Client: Here is the target, an AraC/XylS-type helix-turn-helix domain protein from Lachnoclostridium sp. An181: MKIEDIAEKLHITCRYLSKLFLKHMNMTLLAYTNVFRMNQAIKLMADPSLTLTEIAALVGMNDSQHFSKLFKSTIGSCPNDYRRTLTVEHLQL

And here is the starting nanobody: EVQLVESGGGVVQPGGSLRLSCVASRINIRFSIMAWYRQTPGNQRDWLATITPDGIAGYADSVKGRFTVSRDNAKNTVYLQMNSLRPEDTALYYCRDSVNDYWGQGTLVTVSS

Computed backbone of the complex, before any changes:
């Protein structure tokens, strides 16, 4: 569900929703949204048929450079390196 | 204000184990990505492990298989279980809220005979 959809259902602007979210959650709405994007991206990495570019698009990030930068800053390693370790773990089931 | 407090550091022999805790206040960790880093003097902080709100964990190659990150959302606490400790694991260990970029003050781990 996008920020715009939530604001529309609540009959308020996106700017006002973001302000309320920061006030009550002590984190920005964008930061919160990016948590879900990165979590979903990791789940999608288990599917070997998906490229990292496709995964970025599926989590709503059409700029794969920006996706990679955000992934490294939040998860701690770049997406390729992280996914490679999952592949090894999967083969060791 | 948001505060992350690490504890559980200490002195341990090579091959030993320690469990670090990171208690968060004024932020709910269930909505964030939490991570552990460590630092030796004169060096940048090194990423070790990360855990998502759903409990999905990832590890740096240097600690994979020896360290386990976990979280207890009810206690607003993140843990780092460190096994098979080596002298090169000696460092100041930091908890991080990776999304909001908050850091704890660190807890010292010393691995020596």

Where do they meet?

Consultant: On a mostly helical target surface, with hydrophobic Val35, Ile42 and Ile75, polar Asn39 and Lys43, and accessible backbone from Ser73 to Ile75. Numbering is sequential along each chain, not by an antibody scheme. All structures and outcomes here are computed, with nothing measured at the bench. Each variant is compared with the baseline, the best design so far.

Client: What happens with Ser32Trp and Arg96Leu? The binder's Ser32 grazes target Val35, and Arg96 hydrogen-bonds to the target's Ser73 backbone.

Consultant: The variant ranks far lower, with no reliable binding arrangement. Leucine's side chain cannot make that bond, and tryptophan may crowd the site.

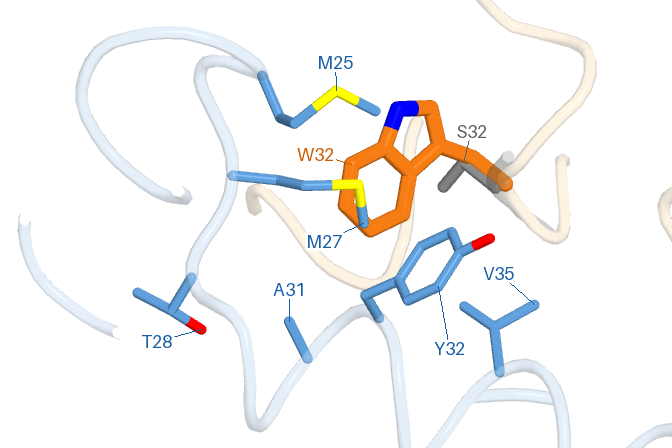
Ser32Trp overlaid on the baseline near target Tyr32 and Val35, with the old side chain gray, the new orange and target residues blue. Only one of the repeated predictions is pictured each time, with dashes for its possible hydrogen bonds; the description keeps to bonds found in a majority of the models.

Client: What about Ile27Met, Ser98Asp and Val99Tyr? Ile27 brushes target Asn26, Ser98 rests on Thr74, and Val99 on Ala31 and Val35.

Consultant: A large predicted loss, leaving the placement uncertain. Tyrosine may be too bulky against that helix, or aspartate's charge costly to bury.

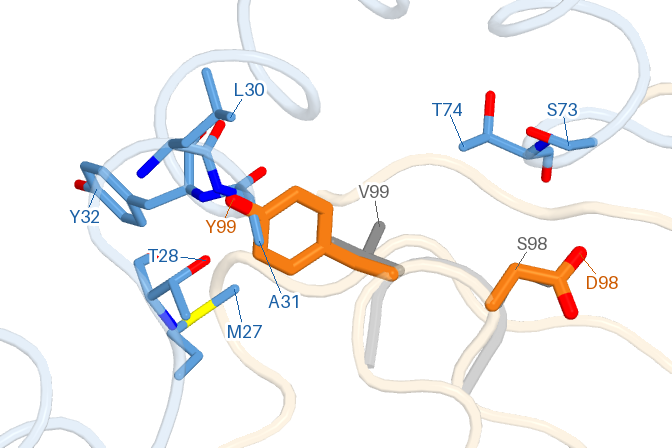
Val99Tyr and Ser98Asp overlaid near target Ala31 and Thr74.

Client: And Ser98Asp with Ile56Leu, where Ile56 lies against target Ile42 and Lys43?

Consultant: Predicted affinity falls sharply, and no convincing complex emerges. The recurring aspartate is a suspect, though leucine's different branching could also matter.

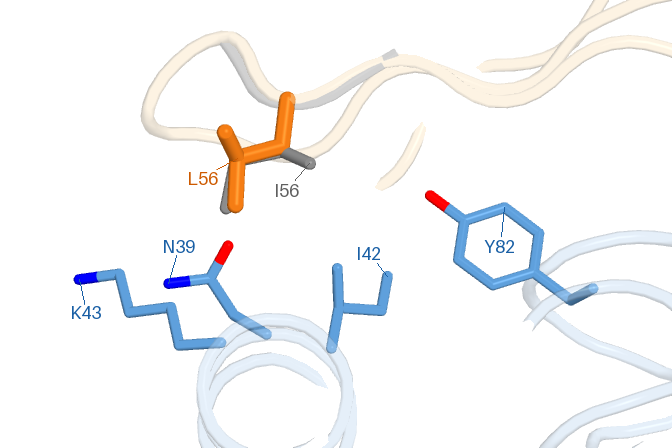
Ile56Leu overlaid near target Ile42 and Lys43.

Client: Take Ser32Ile, Thr50Ile and Asp54Tyr. Ser32 skims target Val35, Thr50 touches Ile75 and bonds to its backbone, and Asp54 bonds to Asn39 and pairs with Lys43.

Consultant: This ranks far lower, without a dependable orientation. Removing both a hydroxyl and a negative charge probably leaves the target's polar groups without partners.

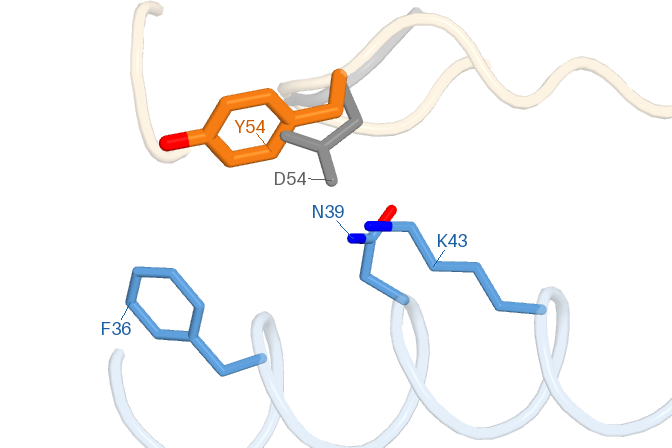
Asp54Tyr overlaid near target Asn39 and Lys43.

Client: How about Gly58Leu and Val99Thr? Gly58 hardly reaches target Tyr82, while Val99 sits on Ala31 and Val35.

Consultant: A predicted gain, making this the baseline. Leu58 packs against target Ile75 and Tyr82, and Thr99 keeps valine's partners. The binder's Thr52 and Lys64 lose hydrogen bonds to target Asn39 and the Thr85 backbone, respectively. Leucine plausibly fills hydrophobic space that glycine leaves empty, but neither change is tested alone.

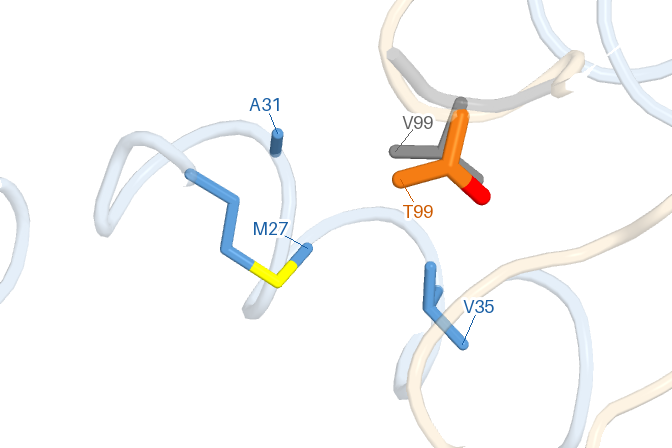
Val99Thr beside target Ala31 and Val35.

Client: Now Pro53Leu, Ile56Phe and Thr99Ala? Pro53 contacts target Val35, Ile56 contacts Ile42, and Thr99 meets Ala31 and Val35.

Consultant: The modelled interaction gets stronger, so all three join the baseline. Leu53 covers target Val35 and Asn39 and makes a backbone hydrogen bond to Asn39. Phe56 stays on Ile42, which Leu58 now reaches too, and Ala99 keeps only Val35. A closer fit of the binder's CDR2 loop may explain it, though no single change can take the credit.

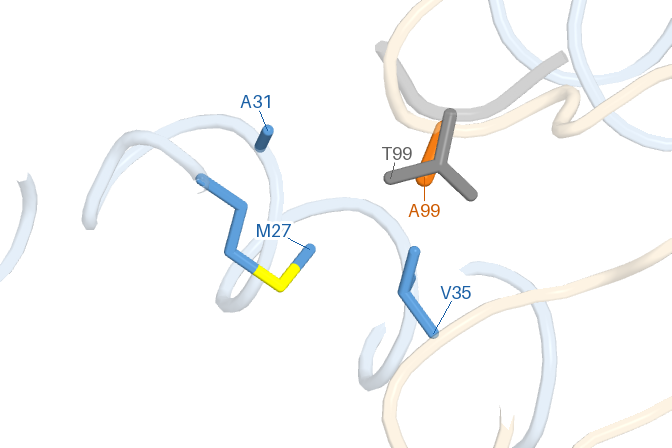
Thr99Ala near target Ala31 and Val35.

Client: Consider Ser32Ala, Ile33Met and Leu53Phe. Ser32 grazes target Val35, Ile33 nestles among Val35, Thr74 and Ile75, and Leu53 spans Val35 and Asn39.

Consultant: Together they are predicted to be very harmful. Ala32 has no consistent partner, Met33 adds target Met38 and Asn39, and Phe53 adds Phe36 but lacks the backbone bond to Asn39. Longer reach may come at the expense of fit.

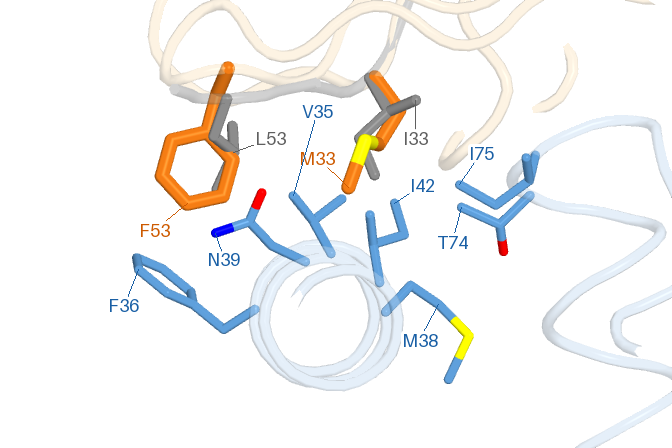
Ile33Met and Leu53Phe around target Val35, Phe36 and Asn39.

Client: What of Ile33Tyr, Phe56Trp and Arg96Trp? Ile33 sits in that same patch, Phe56 on target Ile42, and Arg96 bonds to the Ser73 backbone.

Consultant: Predicted affinity drops steeply, with no trustworthy docking. The large rings may overfill the interface, and arginine's flexible hydrogen-bond donor is gone.

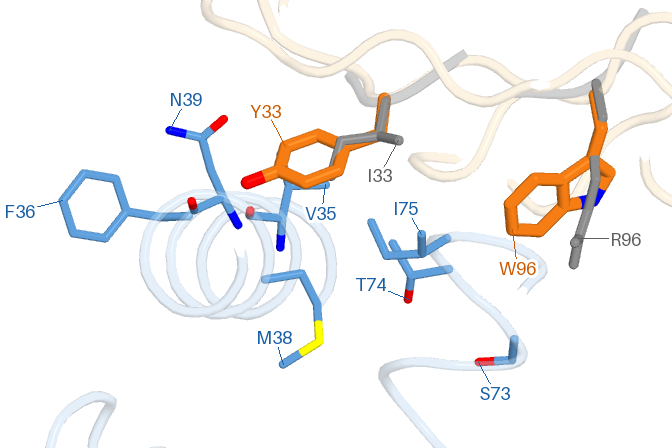
Ile33Tyr and Arg96Trp overlaid near target Val35, Ser73 and Ile75.

Client: Suppose Phe31Tyr, Thr50Pro and Ser98Leu. Phe31 leans on target Met25 and Tyr32, while Thr50 and Ser98 bond to the backbone at Ile75 and Thr74, respectively.

Consultant: It ranks far lower, and the binder's position is unresolved. Losing the hydroxyls facing the target backbone is a plausible cause, and proline may also distort its strand.

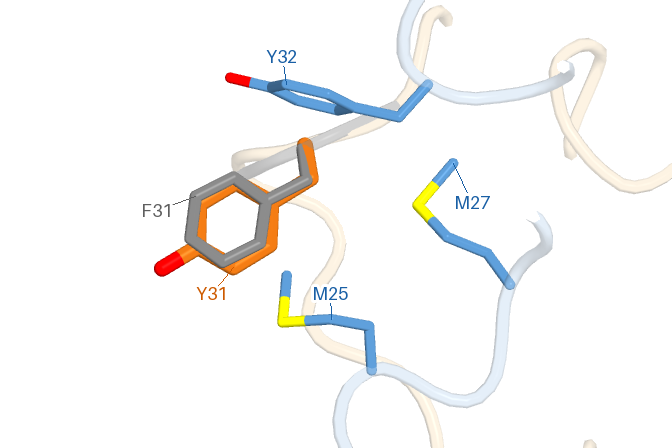
Phe31Tyr overlaid near target Met25 and Tyr32.

Client: And Ile33Val, Leu58Val and Arg96Asn? Ile33 touches target Val35, Thr74 and Ile75, Leu58 touches Ile42 and Tyr82, and Arg96 reaches the Ser73 backbone.

Consultant: The modelled interaction gets much weaker, with no clear binding mode. Each replacement is smaller and may fall short of its partners.

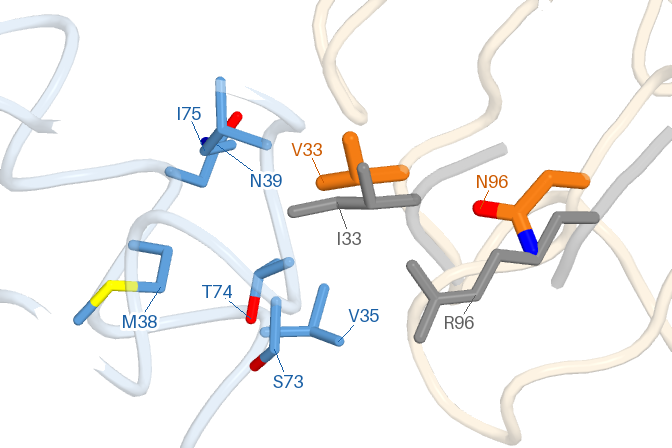
Ile33Val and Arg96Asn near target Val35, Ser73 and Ile75.

Client: What about Ile33Leu, Leu53Gly and Ala99Tyr? The original residues all touch target Val35, from CDR1, CDR2 and CDR3.

Consultant: A heavy predicted loss, and the complex is poorly defined. Glycine removes packing while tyrosine adds bulk, so the fit around Val35 probably suffers.

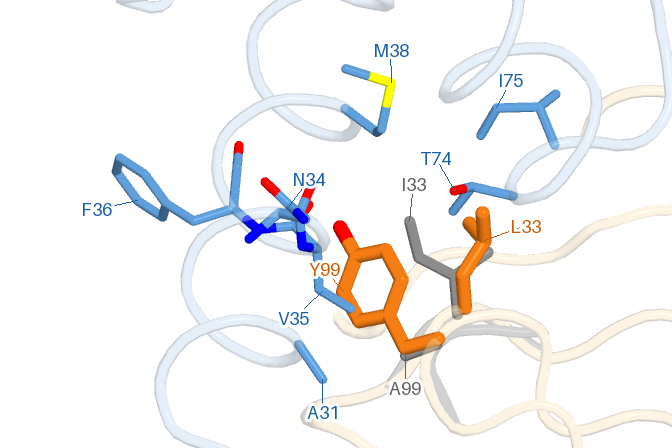
Ile33Leu and Ala99Tyr overlaid around target Val35.

Client: Next, Arg26Ser, Phe31Leu and Asn100Leu. Arg26 makes a backbone bond with target Asn26, Phe31 contacts Met25 and Tyr32, and Asn100 contacts Met27.

Consultant: This ranks lower. Ser26 lacks that bond and just brushes target His24, Leu31 trades Met25 for Leu20, and Leu100 stays on Met27. An aromatic ring may suit the target's methionine and tyrosine better than leucine does.

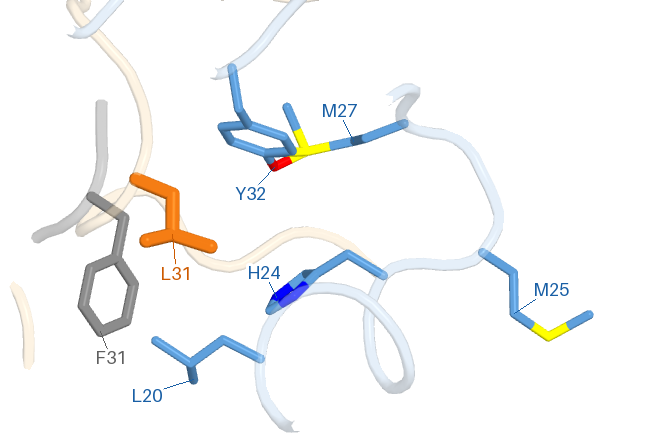
Phe31Leu near target Leu20, Met25 and Tyr32.

Client: How do Ala99Val and Asn100Met fare, replacing residues on target Val35 and Met27?

Consultant: Predicted affinity falls. Val99 adds target Ala31, and Met100 adds Thr28 and Ala31, but the binder's Leu53 loses its backbone bond to Asn39. Extra bulk in CDR3 may unsettle CDR2.

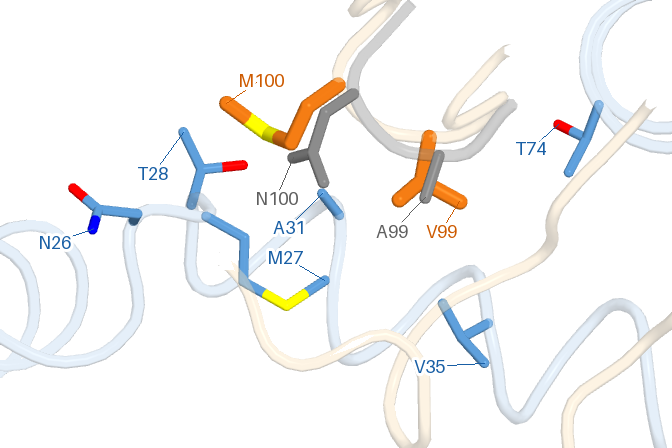
Asn100Met and Ala99Val near target Met27, Ala31 and Val35.

Client: And Ile27Val, Leu53Tyr and Ser98Thr? Ile27 rests on target Asn26, Leu53 on Val35 and Asn39, and Ser98 bonds to the Thr74 backbone.

Consultant: The set is predicted to be harmful. Thr98 keeps its bond, but Val27 scarcely reaches Asn26, and Tyr53 packs without the backbone bond to Asn39. The binder's Leu58 and Asn100 also leave target Ile42 and Met27, suggesting a looser fit overall.

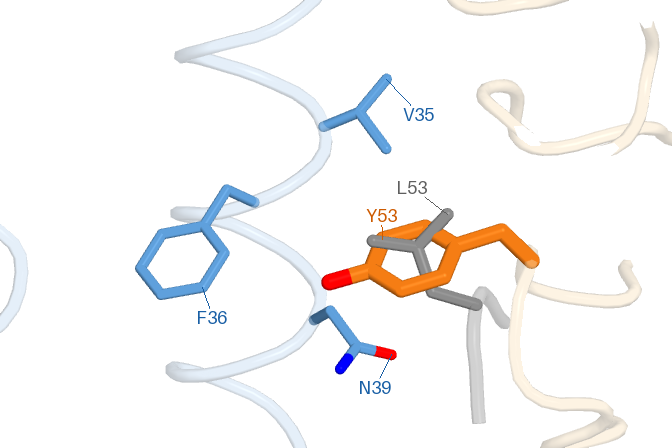
Leu53Tyr beside target Val35, Phe36 and Asn39.

Client: Take Ser32Thr and Ala99Met. Ser32 is just within reach of target Val35, and Ala99 lies against it.

Consultant: The modelled interaction weakens. Thr32 remains marginal, while Met99 spreads over target Asn34, Val35 and Thr74. The binder's Ile33 loses Val35 and Thr74, and Leu53 its backbone bond, so methionine may be displacing a useful neighbor.

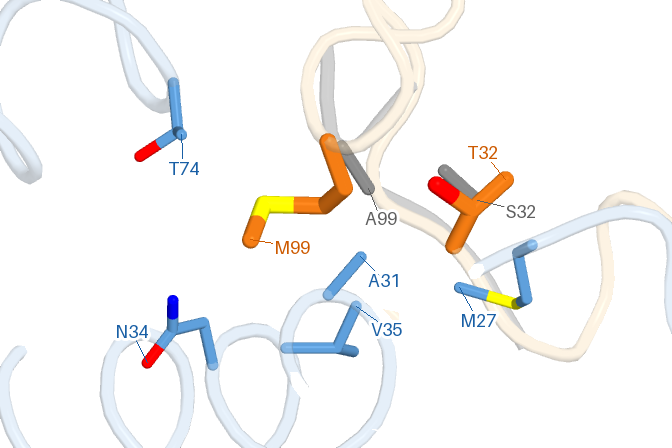
Ala99Met and Ser32Thr near target Asn34, Val35 and Thr74.

Client: What about Ile27Pro, Asp54Asn and Phe56Arg? Ile27 meets target Asn26, Asp54 engages Asn39 and Lys43, and Phe56 covers Ile42.

Consultant: A large predicted loss. Pro27 has no stable contact, Arg56 still touches target Ile42, and Asn54 keeps the Asn39 bond but loses the salt bridge. Leu53's backbone bond goes too. Removing a negative charge and adding a positive one near target Lys43 is probably unfavorable.

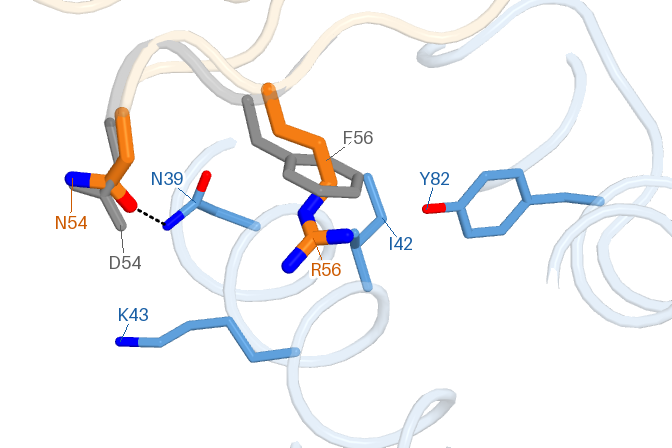
Asp54Asn and Phe56Arg near target Asn39, Ile42 and Lys43.

Client: Consider Thr50Ile, Ser98Met and Ala99Trp. Thr50 and Ser98 bond to the target backbone, and Ala99 touches Val35.

Consultant: It ranks far lower, and no credible arrangement appears. Neither isoleucine nor methionine offers a hydroxyl, and tryptophan likely needs more room than there is.

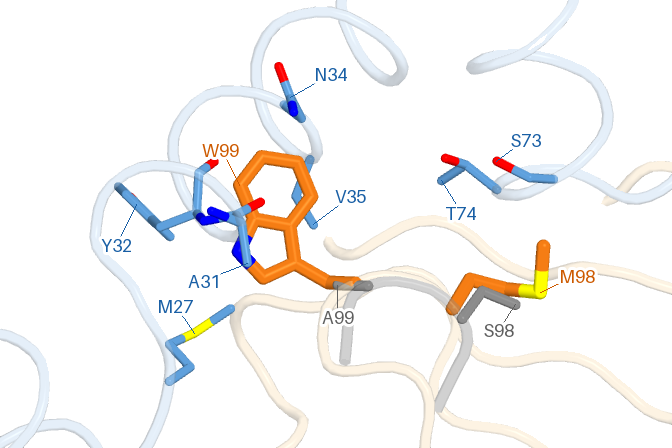
Ala99Trp and Ser98Met overlaid near target Val35 and Thr74.

Client: And Thr50Asp, Ser98Pro and Asn100Ser? The old residues contact target Ile75, Thr74 and Met27, respectively.

Consultant: Predicted affinity falls a long way. The binder shifts: Asp50 bonds to target Tyr82, Pro98 lies on Ile75, and Ser100 has no lasting partner. Backbone bonds to Thr74 and Ile75 vanish, including the one from the binder's Trp47, suggesting they help set the orientation.

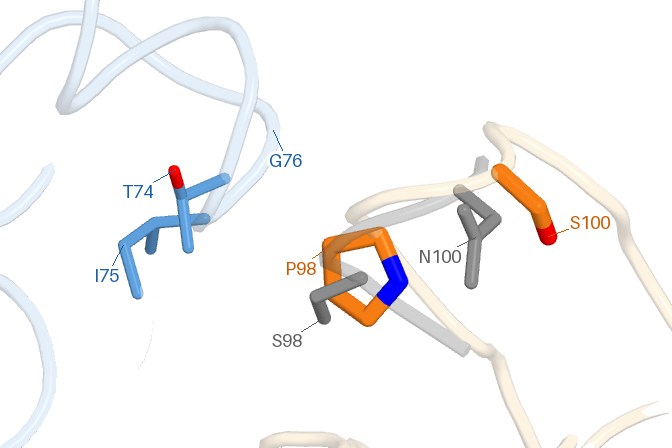
Ser98Pro and Asn100Ser near target Thr74 and Ile75, with the old binder laid onto the new pose.

Client: How about Asp54Thr and Ala99Val? Asp54 pairs with target Asn39 and Lys43, and Ala99 sits on Val35.

Consultant: The pair is predicted to be very harmful, with the binding geometry left uncertain. Valine at 99 is compatible with a defined complex in other designs, so the lost salt bridge is the likelier cause.

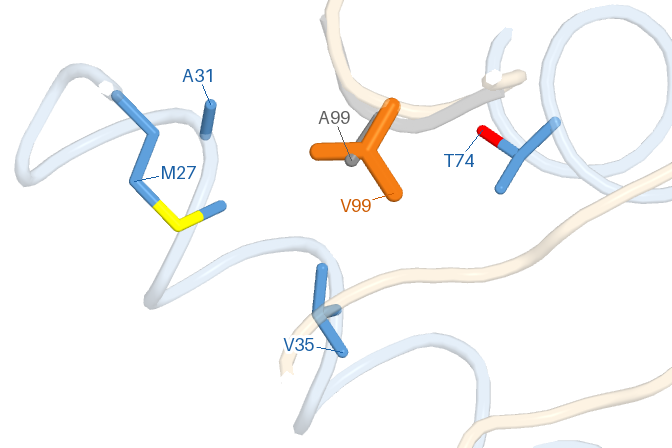
Ala99Val near target Ala31 and Val35.

Client: Which design comes out best?

Consultant: The baseline carrying Pro53Leu, Ile56Phe, Gly58Leu and Val99Ala. It ranks far higher than the start, although its predicted interface is only moderately confident.

Its sequence is: EVQLVESGGGVVQPGGSLRLSCVASRINIRFSIMAWYRQTPGNQRDWLATITLDGFALYADSVKGRFTVSRDNAKNTVYLQMNSLRPEDTALYYCRDSANDYWGQGTLVTVSS

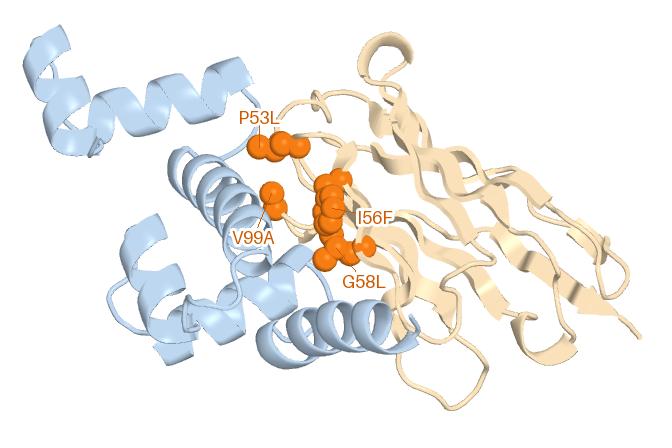
The final complex, target pale blue and binder pale orange, with side chains that differ from the start as orange spheres.

Client: What does this target want from a binder?

Consultant: The predictions favor well-fitted hydrophobic side chains: Ile33, Leu53 and a small Ala99 around target Val35, Phe56 and Leu58 over target Ile42, with Leu58 also reaching Tyr82, and Phe31 against target Met25 and Tyr32. They also favor polar anchors: a negative Asp54 for target Asn39 and Lys43, hydroxyls at 50 and 98, and Trp47 and Arg96, these last four bonding to the target backbone from Ser73 to Ile75.

They argue against bulky residues at 99, aromatics at 53, replacing Ile33, removing the charge at 54, and giving up those backbone bonds. Extra contacts alone are no guide, since several variants add them and rank lower. Because changes always come in groups, each preference remains an inference.